# Two helices against a DUF3077 domain

The target is a DUF3077 domain-containing protein from Pseudomonas, a family whose name marks it as a domain of unknown function. The binder is a minibinder, a small designed protein, changed by one or two substitutions at a time.

Target sequence: MNNDSPFIATVALEYPAPPAVQTILDSLGQVERGALAKRLNYLAKGHGDNSADFDWGVCVGYADMLFLTGRIDSYKQEALAKHAKELRSSR

Starting binder sequence: MIDKKTKKDLKKLIYDVAKNKLVKILKSSGDGGSYSEEKMKKDFKKMFEALIGLVAAELGISEEEIEYTDEELDKVVDEVLKKLKESR

Predicted structure:
């Protein structure tokens, strides 16, 4: 539920991220950046009844969509997926 | 603003990505034993809707412009489970 919120554009990362992931966020429009940051934050800290595997799957899915739509290259896609895996492991 | 063909292509892309991630999650979980088919279908729907949110944000459109049914999503999950059993 939610998410129609006009505040998605203000969501920022709450946890450290490698430079490549920060570059991805900086390259996105504000709403997209907020959406990605939100999902990375959920993966890092948990959200509702989501499993770590589910939150991880969403983040990797975002990386795939960004790559397939031409927004990031394969190196950035891999860097985002690697960071998501690291966040999942610490949960 | 987005024509019907583009919406159809995006929907297919979202399905393909979500299906690929479900497979990845299931292979990573192994046979965790307690991940029920009902939970898988609930989680898949949540993932599909999250990916719609990203695409909608990118294009500046309403999420409602990408239409789908629970039956469609359930069929995708059934297909994934069948393929995983066949590949083992």
């Amino acid at each position: 539920m939610n998410n129609d919120s006009p505040f998605i554009a203000t969501v920022a990362l709450e946890y450290p991220a490698p430079p490549a992931v920060q570059t991805i966020l900086d390259s996105l429009g504000q709403v997209e950046r907020g959406a990605l940051a939100k999902r990375l934050n959920y993966l890092a800290k948990g959200h509702g009844d989501n499993s770590a595997d589910f939150d991880w799957g969403v983040c990797v899915g975002y990386a795939d969509m960004l790559f397939l739509t031409g927004r990031i290259d394969s190196y950035k896609q891999e860097a985002l997926a690697k960071h998501a895996k690291e966040l999942r492991s610490s949960r | 603003m987005i024509d019907k063909k583009t919406k159809k292509d995006l929907k297919k892309l979202i399905y393909d990505v979500a299906k690929n991630k479900l497979v990845k999650i299931l292979k990573s979980s192994g046979d965790g034993g307690s991940y029920s088919e009902e939970k898988m279908k609930k989680d898949f729907k949540k993932m599909f809707e999250a990916l719609i949110g990203l695409v909608a944000a990118e294009l500046g459109i309403s999420e409602e412009e990408i239409e789908y049914t629970d039956e469609e999503l359930d069929k995708v999950v059934d297909e994934v489970l069948k393929k995983l059993k066949e590949s083992r």

The site lies mostly on target helices. It mixes nonpolar and aromatic surface (Phe54, Trp56, Val58, Val60, Tyr62, Met65, Leu68) with acidic side chains (Glu32, Asp53, Asp64), and Arg71 sits in a loop at one edge. The starting binder covers it with two helices. Helix 1 runs along Met65, Asp64, Gly61 and Trp56; helix 2 runs from Phe54 past Tyr62 to Val31 and Glu32.

The structures and the binding outcomes alike are computed from modelled interfaces; nothing here is measured. Each mutant is compared with the parent sequence, the best design so far, and replaces it only if predicted to bind better.

## Helix 1 beside Asp53 and Trp56

The first mutant carries p.Ser28Trp. Ser28 sits near the end of helix 1, where its small side chain packs against the target's Trp56. The substitution seems to hurt predicted binding, and the parent sequence stays. The model does not place Trp28 reliably, so its contacts cannot be read. A plausible reason is size: a bulky aromatic replaces one of the smallest polar side chains.

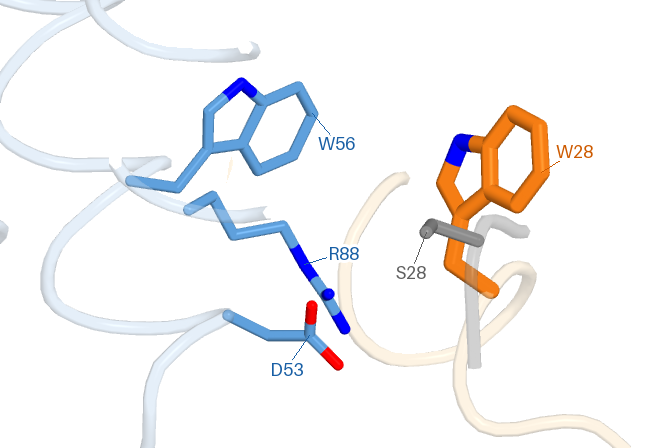
Close-up of p.Ser28Trp, with the old side chain in gray, the new one in orange and the target's Asp53, Trp56 and Arg88 in blue. Each close-up shows one of several predicted models, with close polar atoms joined by dashes; the text follows the consensus of the predictions, so the two can differ.

The next mutant combines p.Ile25Val and p.Lys39Glu. Ile25, one turn earlier on helix 1, packs against the target's Asp53 and Gly57; Lys39, early in helix 2, makes only slight contact with the target's Asp49. Predicted binding deteriorates greatly versus the parent sequence, which is kept. Neither new side chain has a trustworthy position. Glu39 may contribute by bringing negative charge toward an aspartate, but the pair does not show which substitution does the damage.

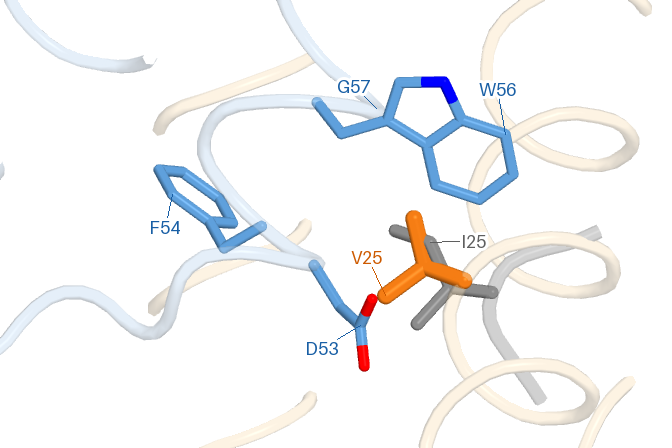
Close-up of p.Ile25Val near the target's Asp53, Phe54, Trp56 and Gly57.

p.Ile25Lys then tests the same position alone, again replacing an isoleucine that packs on the target's Asp53 and Gly57. Carrying it, the mutant is predicted to be a much weaker binder than the parent sequence, which remains in place. No reliable contacts are available for Lys25. A positive charge might be expected to suit Asp53, so the likelier problem is the loss of a nonpolar side chain.

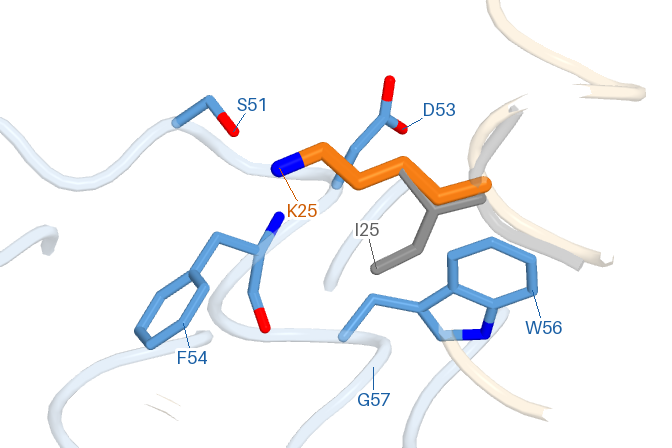
Close-up of p.Ile25Lys, laid onto the earlier design's pose, with the target's Ser51, Asp53, Phe54, Trp56 and Gly57.

## Contacts shared by the two helices

This mutant joins p.Ser29Phe to p.Leu51Glu. Ser29, at the end of helix 1, has a slight contact with the target's Asp53. Leu51, midway along helix 2, packs on the target's Gly61 and Tyr62. Together the substitutions seem to hurt predicted binding badly, and the parent sequence is unchanged. The modelled interface is too uncertain to show what replaces the old contacts. Putting a charged glutamate where a nonpolar leucine met Tyr62 is a likely cost, though Phe29 may share the blame.

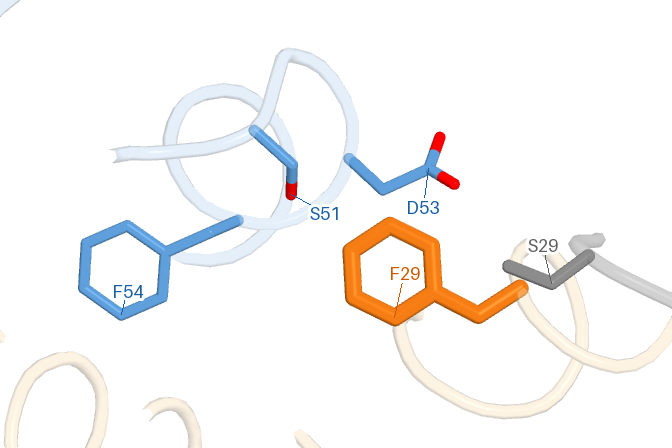
Close-up of p.Ser29Phe, laid onto the earlier design's pose, with the target's Ser51, Asp53 and Phe54.

Another double mutant carries p.Leu13Phe and p.Ala57Phe. Leu13, in the first half of helix 1, packs on the target's Met65 and Leu68; Ala57, late in helix 2, packs on the target's Val31. Predicted binding falls far below that of the parent sequence, which is retained. Neither phenylalanine can be placed with confidence. Crowding is a reasonable suspicion, especially at position 57, where a large ring replaces a methyl group, but the two effects are not separated.

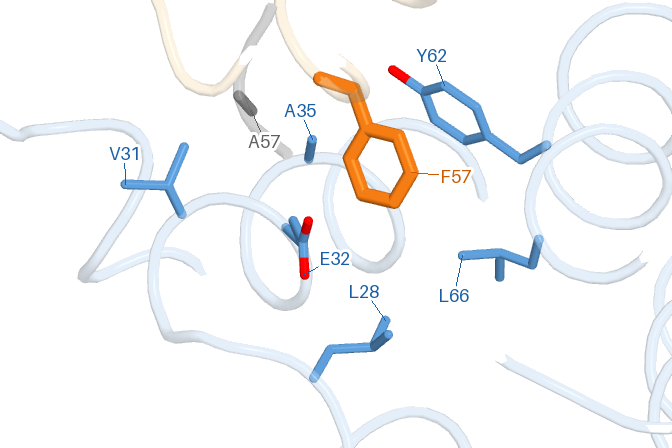
Close-up of p.Ala57Phe near the target's Leu28, Val31, Glu32, Ala35, Tyr62 and Leu66.

## Helix 2 beside Tyr62, and helix 1 beside Asp64

p.Leu54Val trims a helix 2 side chain that packs on the target's Glu32 and Tyr62. With this single substitution, the mutant is probably a far weaker binder than the parent sequence, by the model's prediction, and is not carried forward. Its contacts cannot be resolved. Valine is also nonpolar but smaller, so the likely loss is nonpolar surface.

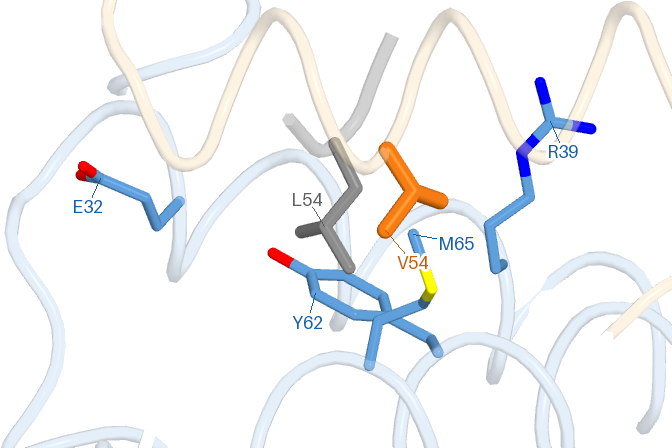
Close-up of p.Leu54Val near the target's Glu32, Arg39, Tyr62 and Met65.

The next mutant has p.Met1Gly and p.Lys21Arg. Met1, in the loop at the binder's start, has no steady contact with the target. Lys21, on helix 1, packs on the target's Val60 and Gly61 and forms a salt bridge with Asp64. The pair seems to help predicted binding, and both substitutions enter the parent sequence. Arg21 keeps the old contacts and adds Gly57. Elsewhere, the binder's Ile14 gains the target's Met65, while Lys24 loses Trp56. Arginine probably suits the spot because it keeps the positive charge opposite Asp64 on a larger side chain, but Gly1 arrives with it, so the credit belongs to the pair.

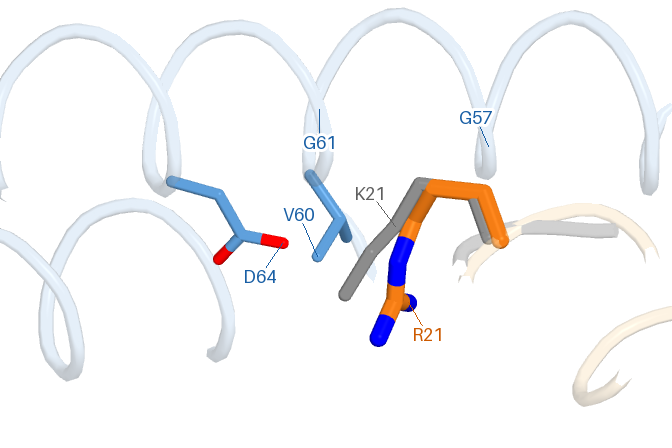
Close-up of p.Lys21Arg near the target's Gly57, Val60, Gly61 and Asp64.

On this parent, p.Lys46Ser and p.Glu58Arg are introduced together on helix 2. Lys46 forms a salt bridge with the target's Asp49, hydrogen-bonds to Asn50 and packs on Phe54. Glu58 packs on the target's Glu32 despite their like charges, and hydrogen-bonds to Thr69. Predicted binding holds about steady, so the parent sequence stays. Ser46 keeps only Phe54. Arg58 packs on Glu32 and Arg71 and hydrogen-bonds to the backbone of Thr69, while the binder's Glu63 comes near the like-charged Asp4. Arg58 may relieve one repulsion, with Glu32, only to meet another, with Arg71.

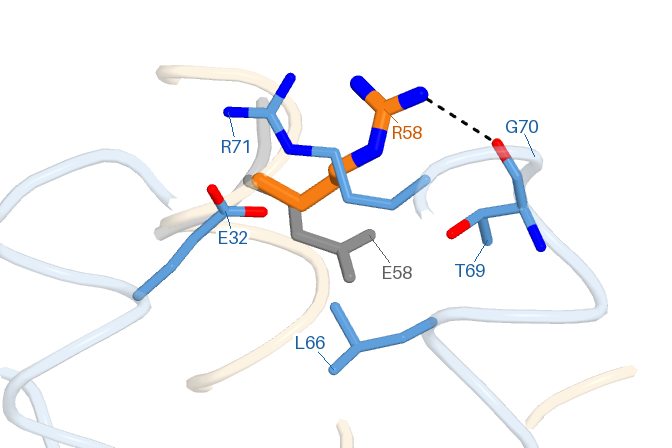
Close-up of p.Glu58Arg near the target's Glu32, Leu66, Thr69, Gly70 and Arg71.

The following mutant pairs p.Ile25Phe with p.Ala57Val. In the current parent, Ile25 packs on the target's Asp53, and Ala57 packs on Val31 and Glu32. Carrying both, the mutant is predicted to bind much more weakly than the parent sequence, which is kept. The new contacts are not defined well enough to describe. Both side chains are larger than those they replace, so limited space is a fair inference, without saying which one matters more.

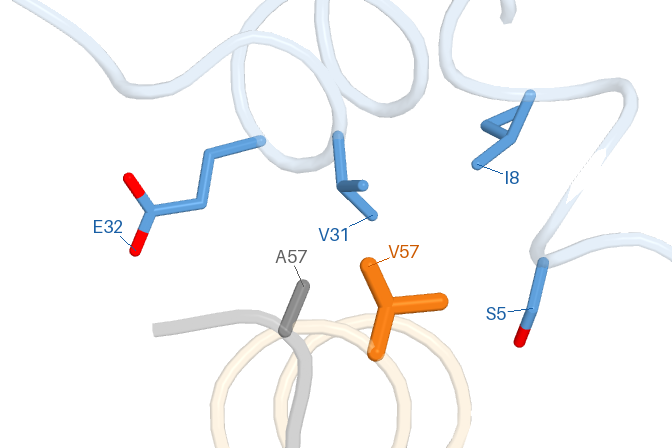
Close-up of p.Ala57Val near the target's Ser5, Ile8, Val31 and Glu32.

## The end of helix 2

p.Glu58Leu returns to position 58 on its own. Here the parent's glutamate packs on the like-charged Glu32 of the target and hydrogen-bonds to Thr69. The substitution seems to help predicted binding and is carried forward. Leu58 still packs on Glu32 and now also on Leu66 and Arg71, and its backbone hydrogen-bonds to Arg71. The hydrogen bond to Thr69 goes. The likely gain is a nonpolar contact with Leu66 and an end to the repulsion from Glu32.

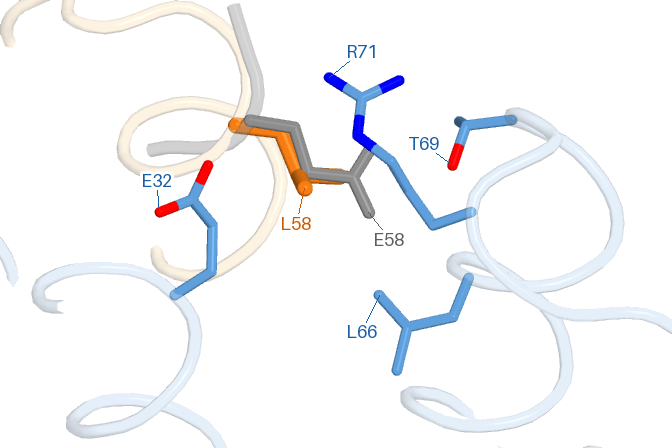
Close-up of p.Glu58Leu near the target's Glu32, Leu66, Thr69 and Arg71.

p.Leu54Val comes back, now with p.Glu63Ala. Leu54 packs on the target's Tyr62 and Leu66; Glu63, in the loop after helix 2, packs on Asn3 with its like charge close to Asp4. Predicted binding deteriorates greatly versus the parent sequence, which does not change. Val54 keeps Tyr62 but loses Leu66, and Ala63 has no steady contact. Nearby, Ala50 loses its backbone hydrogen bond to Tyr62, Leu51 its packing on Tyr62, and Ala57 its packing on Glu32. The smaller valine is the likelier culprit, since it was also predicted to be costly alone; the effect of Ala63 stays unclear.

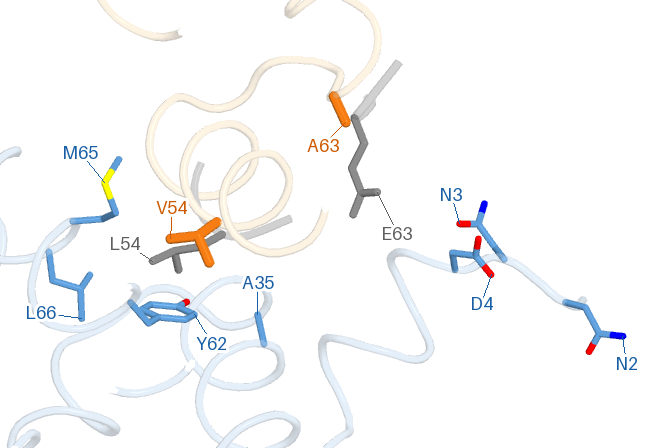
Close-up of p.Leu54Val and p.Glu63Ala near the target's Asn2, Asn3, Asp4, Ala35, Tyr62, Met65 and Leu66.

## The end of helix 1 and the outer turns

This mutant carries p.Ser28Ala and p.Glu64Gln. Ser28 now has only a slight contact with the target's Asp53, and Glu64, in the loop after helix 2, has none that is steady. With both substitutions, the mutant is probably a stronger binder than the parent sequence, as predicted, and becomes the new parent. Ala28 lies lightly against Asp53, Trp56 and Arg88, Gln64 still has no steady contact, and the neighboring Ser29 gains a hydrogen bond to Asp53. A small nonpolar side chain plausibly suits the space beside Trp56, but such slight contacts explain only part of the result.

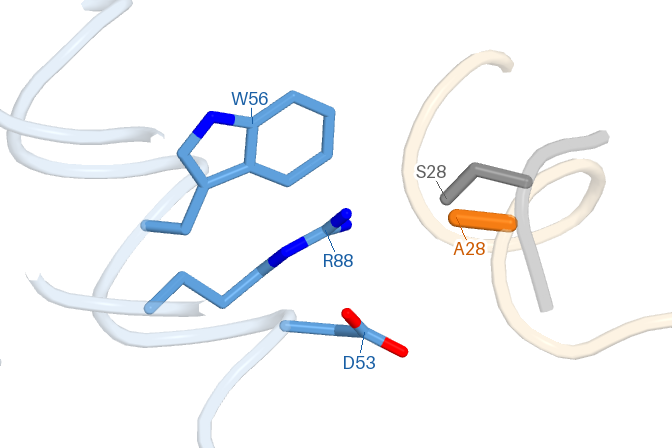
Close-up of p.Ser28Ala near the target's Asp53, Trp56 and Arg88.

p.Leu13Gln and p.Leu59Tyr come next. Leu13 packs on the target's Met65 and Leu68, whereas Leu59, near the end of helix 2, has no steady contact. Together they seem to help predicted binding, and both are carried forward. Gln13 keeps Met65 but gives up Leu68; Tyr59 packs on Thr69. The binder's Glu63 now packs on Met1, and its side chain hydrogen-bonds to the backbone of Asn2 and Asn3. Against that, Ile25 loses Gly57 and Ser29 loses its hydrogen bond to Asp53. The larger tyrosine probably helps by reaching Thr69, though the pair does not isolate it.

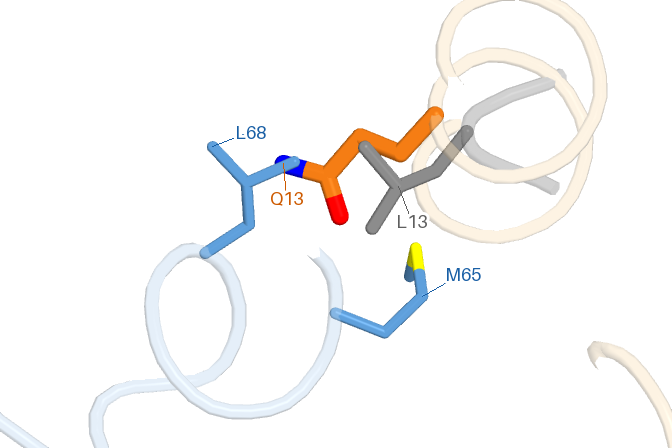
Close-up of p.Leu13Gln near the target's Met65 and Leu68.

p.Ile2Pro changes the loop at the binder's start, where Ile2 has no steady contact with the target. Predicted binding is about the same as for the parent sequence, which stays. Pro2 makes no steady contact either, which fits the lack of effect.

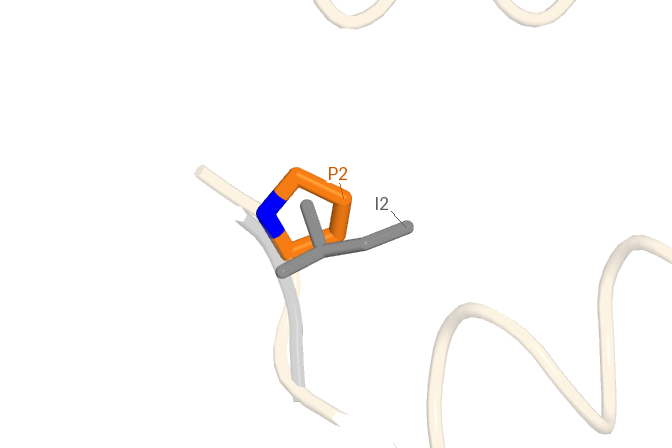
Close-up of p.Ile2Pro, with no target residue close enough to be drawn.

## The middle and end of helix 2

This mutant combines p.Leu51Phe and p.Leu58Gln. Leu51 packs on the target's Gly61 and Tyr62. Leu58 packs on Glu32, Leu66 and Arg71, with a backbone hydrogen bond to Arg71. Carrying the pair, the mutant is predicted to be a weaker binder than the parent sequence and is set aside. Phe51 keeps its contacts and adds Val58. Gln58 hydrogen-bonds to Glu32 and Thr69, packs on Glu32, Thr69 and Arg71, and keeps the backbone bond, but loses Leu66; Tyr59 also loses Thr69. The new polar contacts may not repay the lost nonpolar one, though Phe51 could contribute.

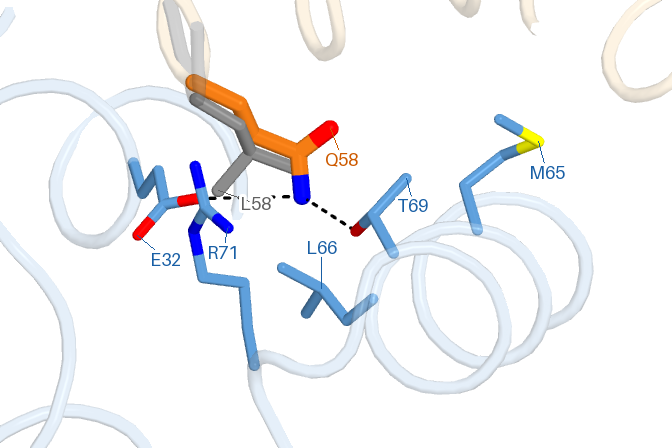
Close-up of p.Leu58Gln near the target's Glu32, Met65, Leu66, Thr69 and Arg71.

Position 58 changes again in p.Glu49Leu with p.Leu58His. Glu49, on helix 2, has a slight contact with the target's Asn2; Leu58 has the contacts just described for the parent. The two substitutions seem to hurt predicted binding, and the parent sequence remains. Leu49 has no steady contact. His58 hydrogen-bonds to Glu32 and Arg71 and packs on both, but loses Leu66 and the backbone bond to Arg71. Tyr59 loses Thr69, and Glu63 its bond to the backbone of Asn2. Again, a polar side chain in place of a nonpolar one is a likely part of the cost.

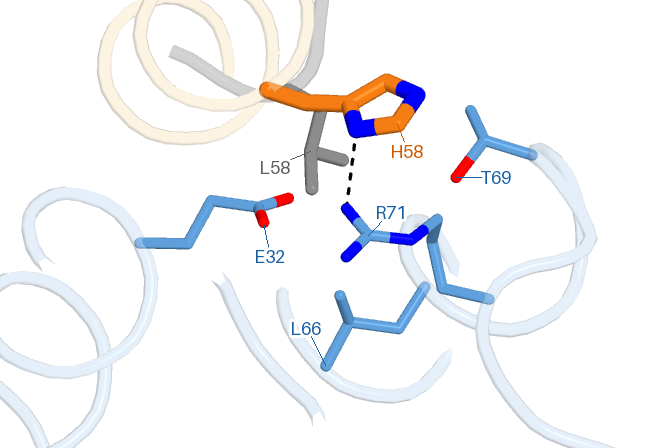
Close-up of p.Leu58His near the target's Glu32, Leu66, Thr69 and Arg71.

## Loops and outer helix positions

p.Ile2Pro reappears with p.Gly30Pro, which alters the loop between the helices. Neither original residue has a steady contact with the target. Predicted binding holds about steady versus the parent sequence, which is kept. Both prolines also lack steady contacts, so the interface offers no reason to expect a change.

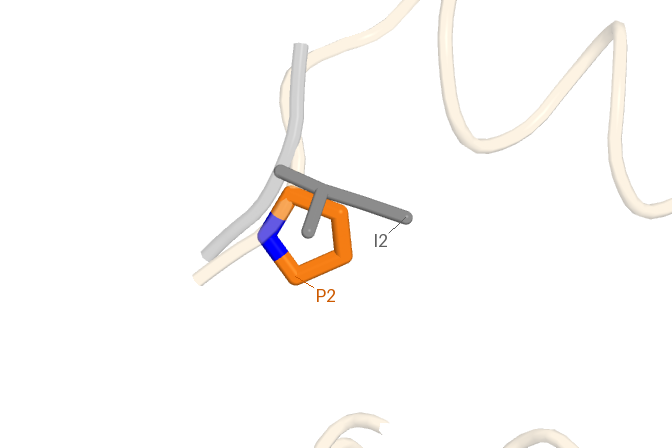
Close-up of p.Ile2Pro, from the mutant that also carries p.Gly30Pro, with no target residue close enough to be drawn.

The next mutant carries p.Lys24Asp and p.Glu49Asp. Lys24, on helix 1, has no steady contact in this parent, and Glu49 has only its slight one with the target's Asn2. The mutant is probably about as good a binder as the parent sequence, on the prediction, and does not replace it. The binder's Asp24 packs on Trp56, its Asp49 touches nothing steadily, and Ile25 gains Phe54 and Gly57. The contacts do not explain why these additions bring no predicted benefit.

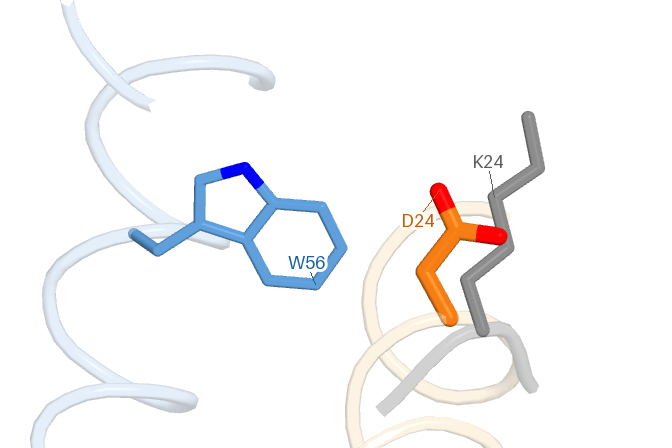
Close-up of p.Lys24Asp near the target's Trp56.

p.Lys5Leu and p.Met47Leu follow. Lys5, early in helix 1, has no steady contact; Met47, on helix 2, packs on the target's Phe54, Gly57 and Val58. The pair seems to matter little for predicted binding, and the parent sequence stands. Leu5 makes no steady contact, while Leu47 keeps Phe54 and Val58 but loses Gly57. Ile25 gains Phe54 and Gly57, and Ser29 regains its hydrogen bond to Asp53, but Glu63 loses its contacts with Met1, Asn2 and Asn3. Leucine and methionine are both nonpolar and similar in size, which may be why little changes.

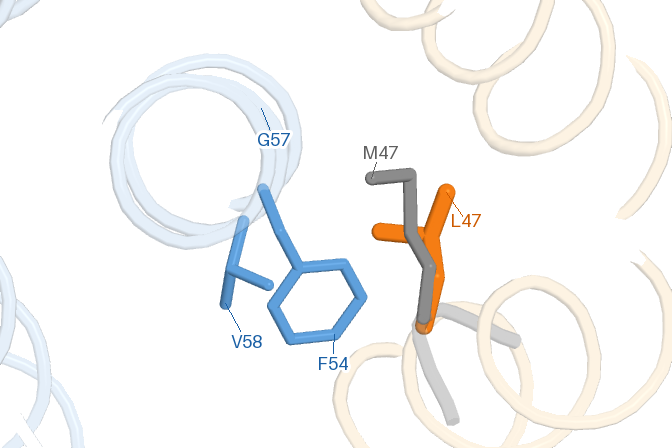
Close-up of p.Met47Leu near the target's Phe54, Gly57 and Val58.

## The final design

The best design overall is the parent sequence that gained p.Leu13Gln and p.Leu59Tyr. It also carries p.Met1Gly, p.Lys21Arg, p.Ser28Ala, p.Glu58Leu and p.Glu64Gln, and is predicted to bind far better than the starting binder.

Final binder sequence: GIDKKTKKDLKKQIYDVAKNRLVKILKASGDGGSYSEEKMKKDFKKMFEALIGLVAALYGISEQEIEYTDEELDKVVDEVLKKLKESR

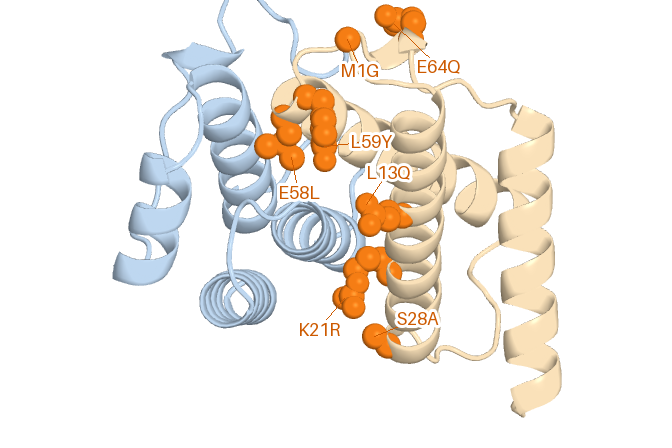
The whole final complex, with the target in pale blue, the binder in pale orange and the side chains that differ from the start as orange spheres.

## What this target wants from a binder

The predictions favor a nonpolar core on helix 2. Leu54 should stay leucine: valine is predicted to be much worse, alone and in company. Leu51 and Met47 cover Tyr62, Gly61, Phe54 and Val58. Leucine appears to serve as well as methionine at 47, while glutamate and phenylalanine at 51 appear only in mutants predicted to be weaker, each beside another substitution.

Position 58 favors leucine, which meets Leu66 between Glu32 and Arg71. Glutamate is predicted to be worse there, and glutamine and histidine come out worse in pairs, even with new hydrogen bonds. Position 57 probably needs to stay small, since both larger replacements accompany large predicted losses.

On helix 1, Ile25 is best left alone. Lysine is predicted to be much worse by itself, and valine and phenylalanine fare no better in pairs. Position 21 wants a positive charge facing Asp64, with arginine favored over lysine, though that gain came with a second substitution. Position 28 seems to prefer a small side chain to tryptophan. Glutamine at 13 and tyrosine at 59 are favored together, with their shares unknown.

Positions 2 and 30 touch nothing steadily and tolerate proline in the predictions, so they offer little leverage. Above all, avoid placing charge in the nonpolar core, trimming Leu54 or crowding Ala57, and do not assume that an added contact means stronger binding.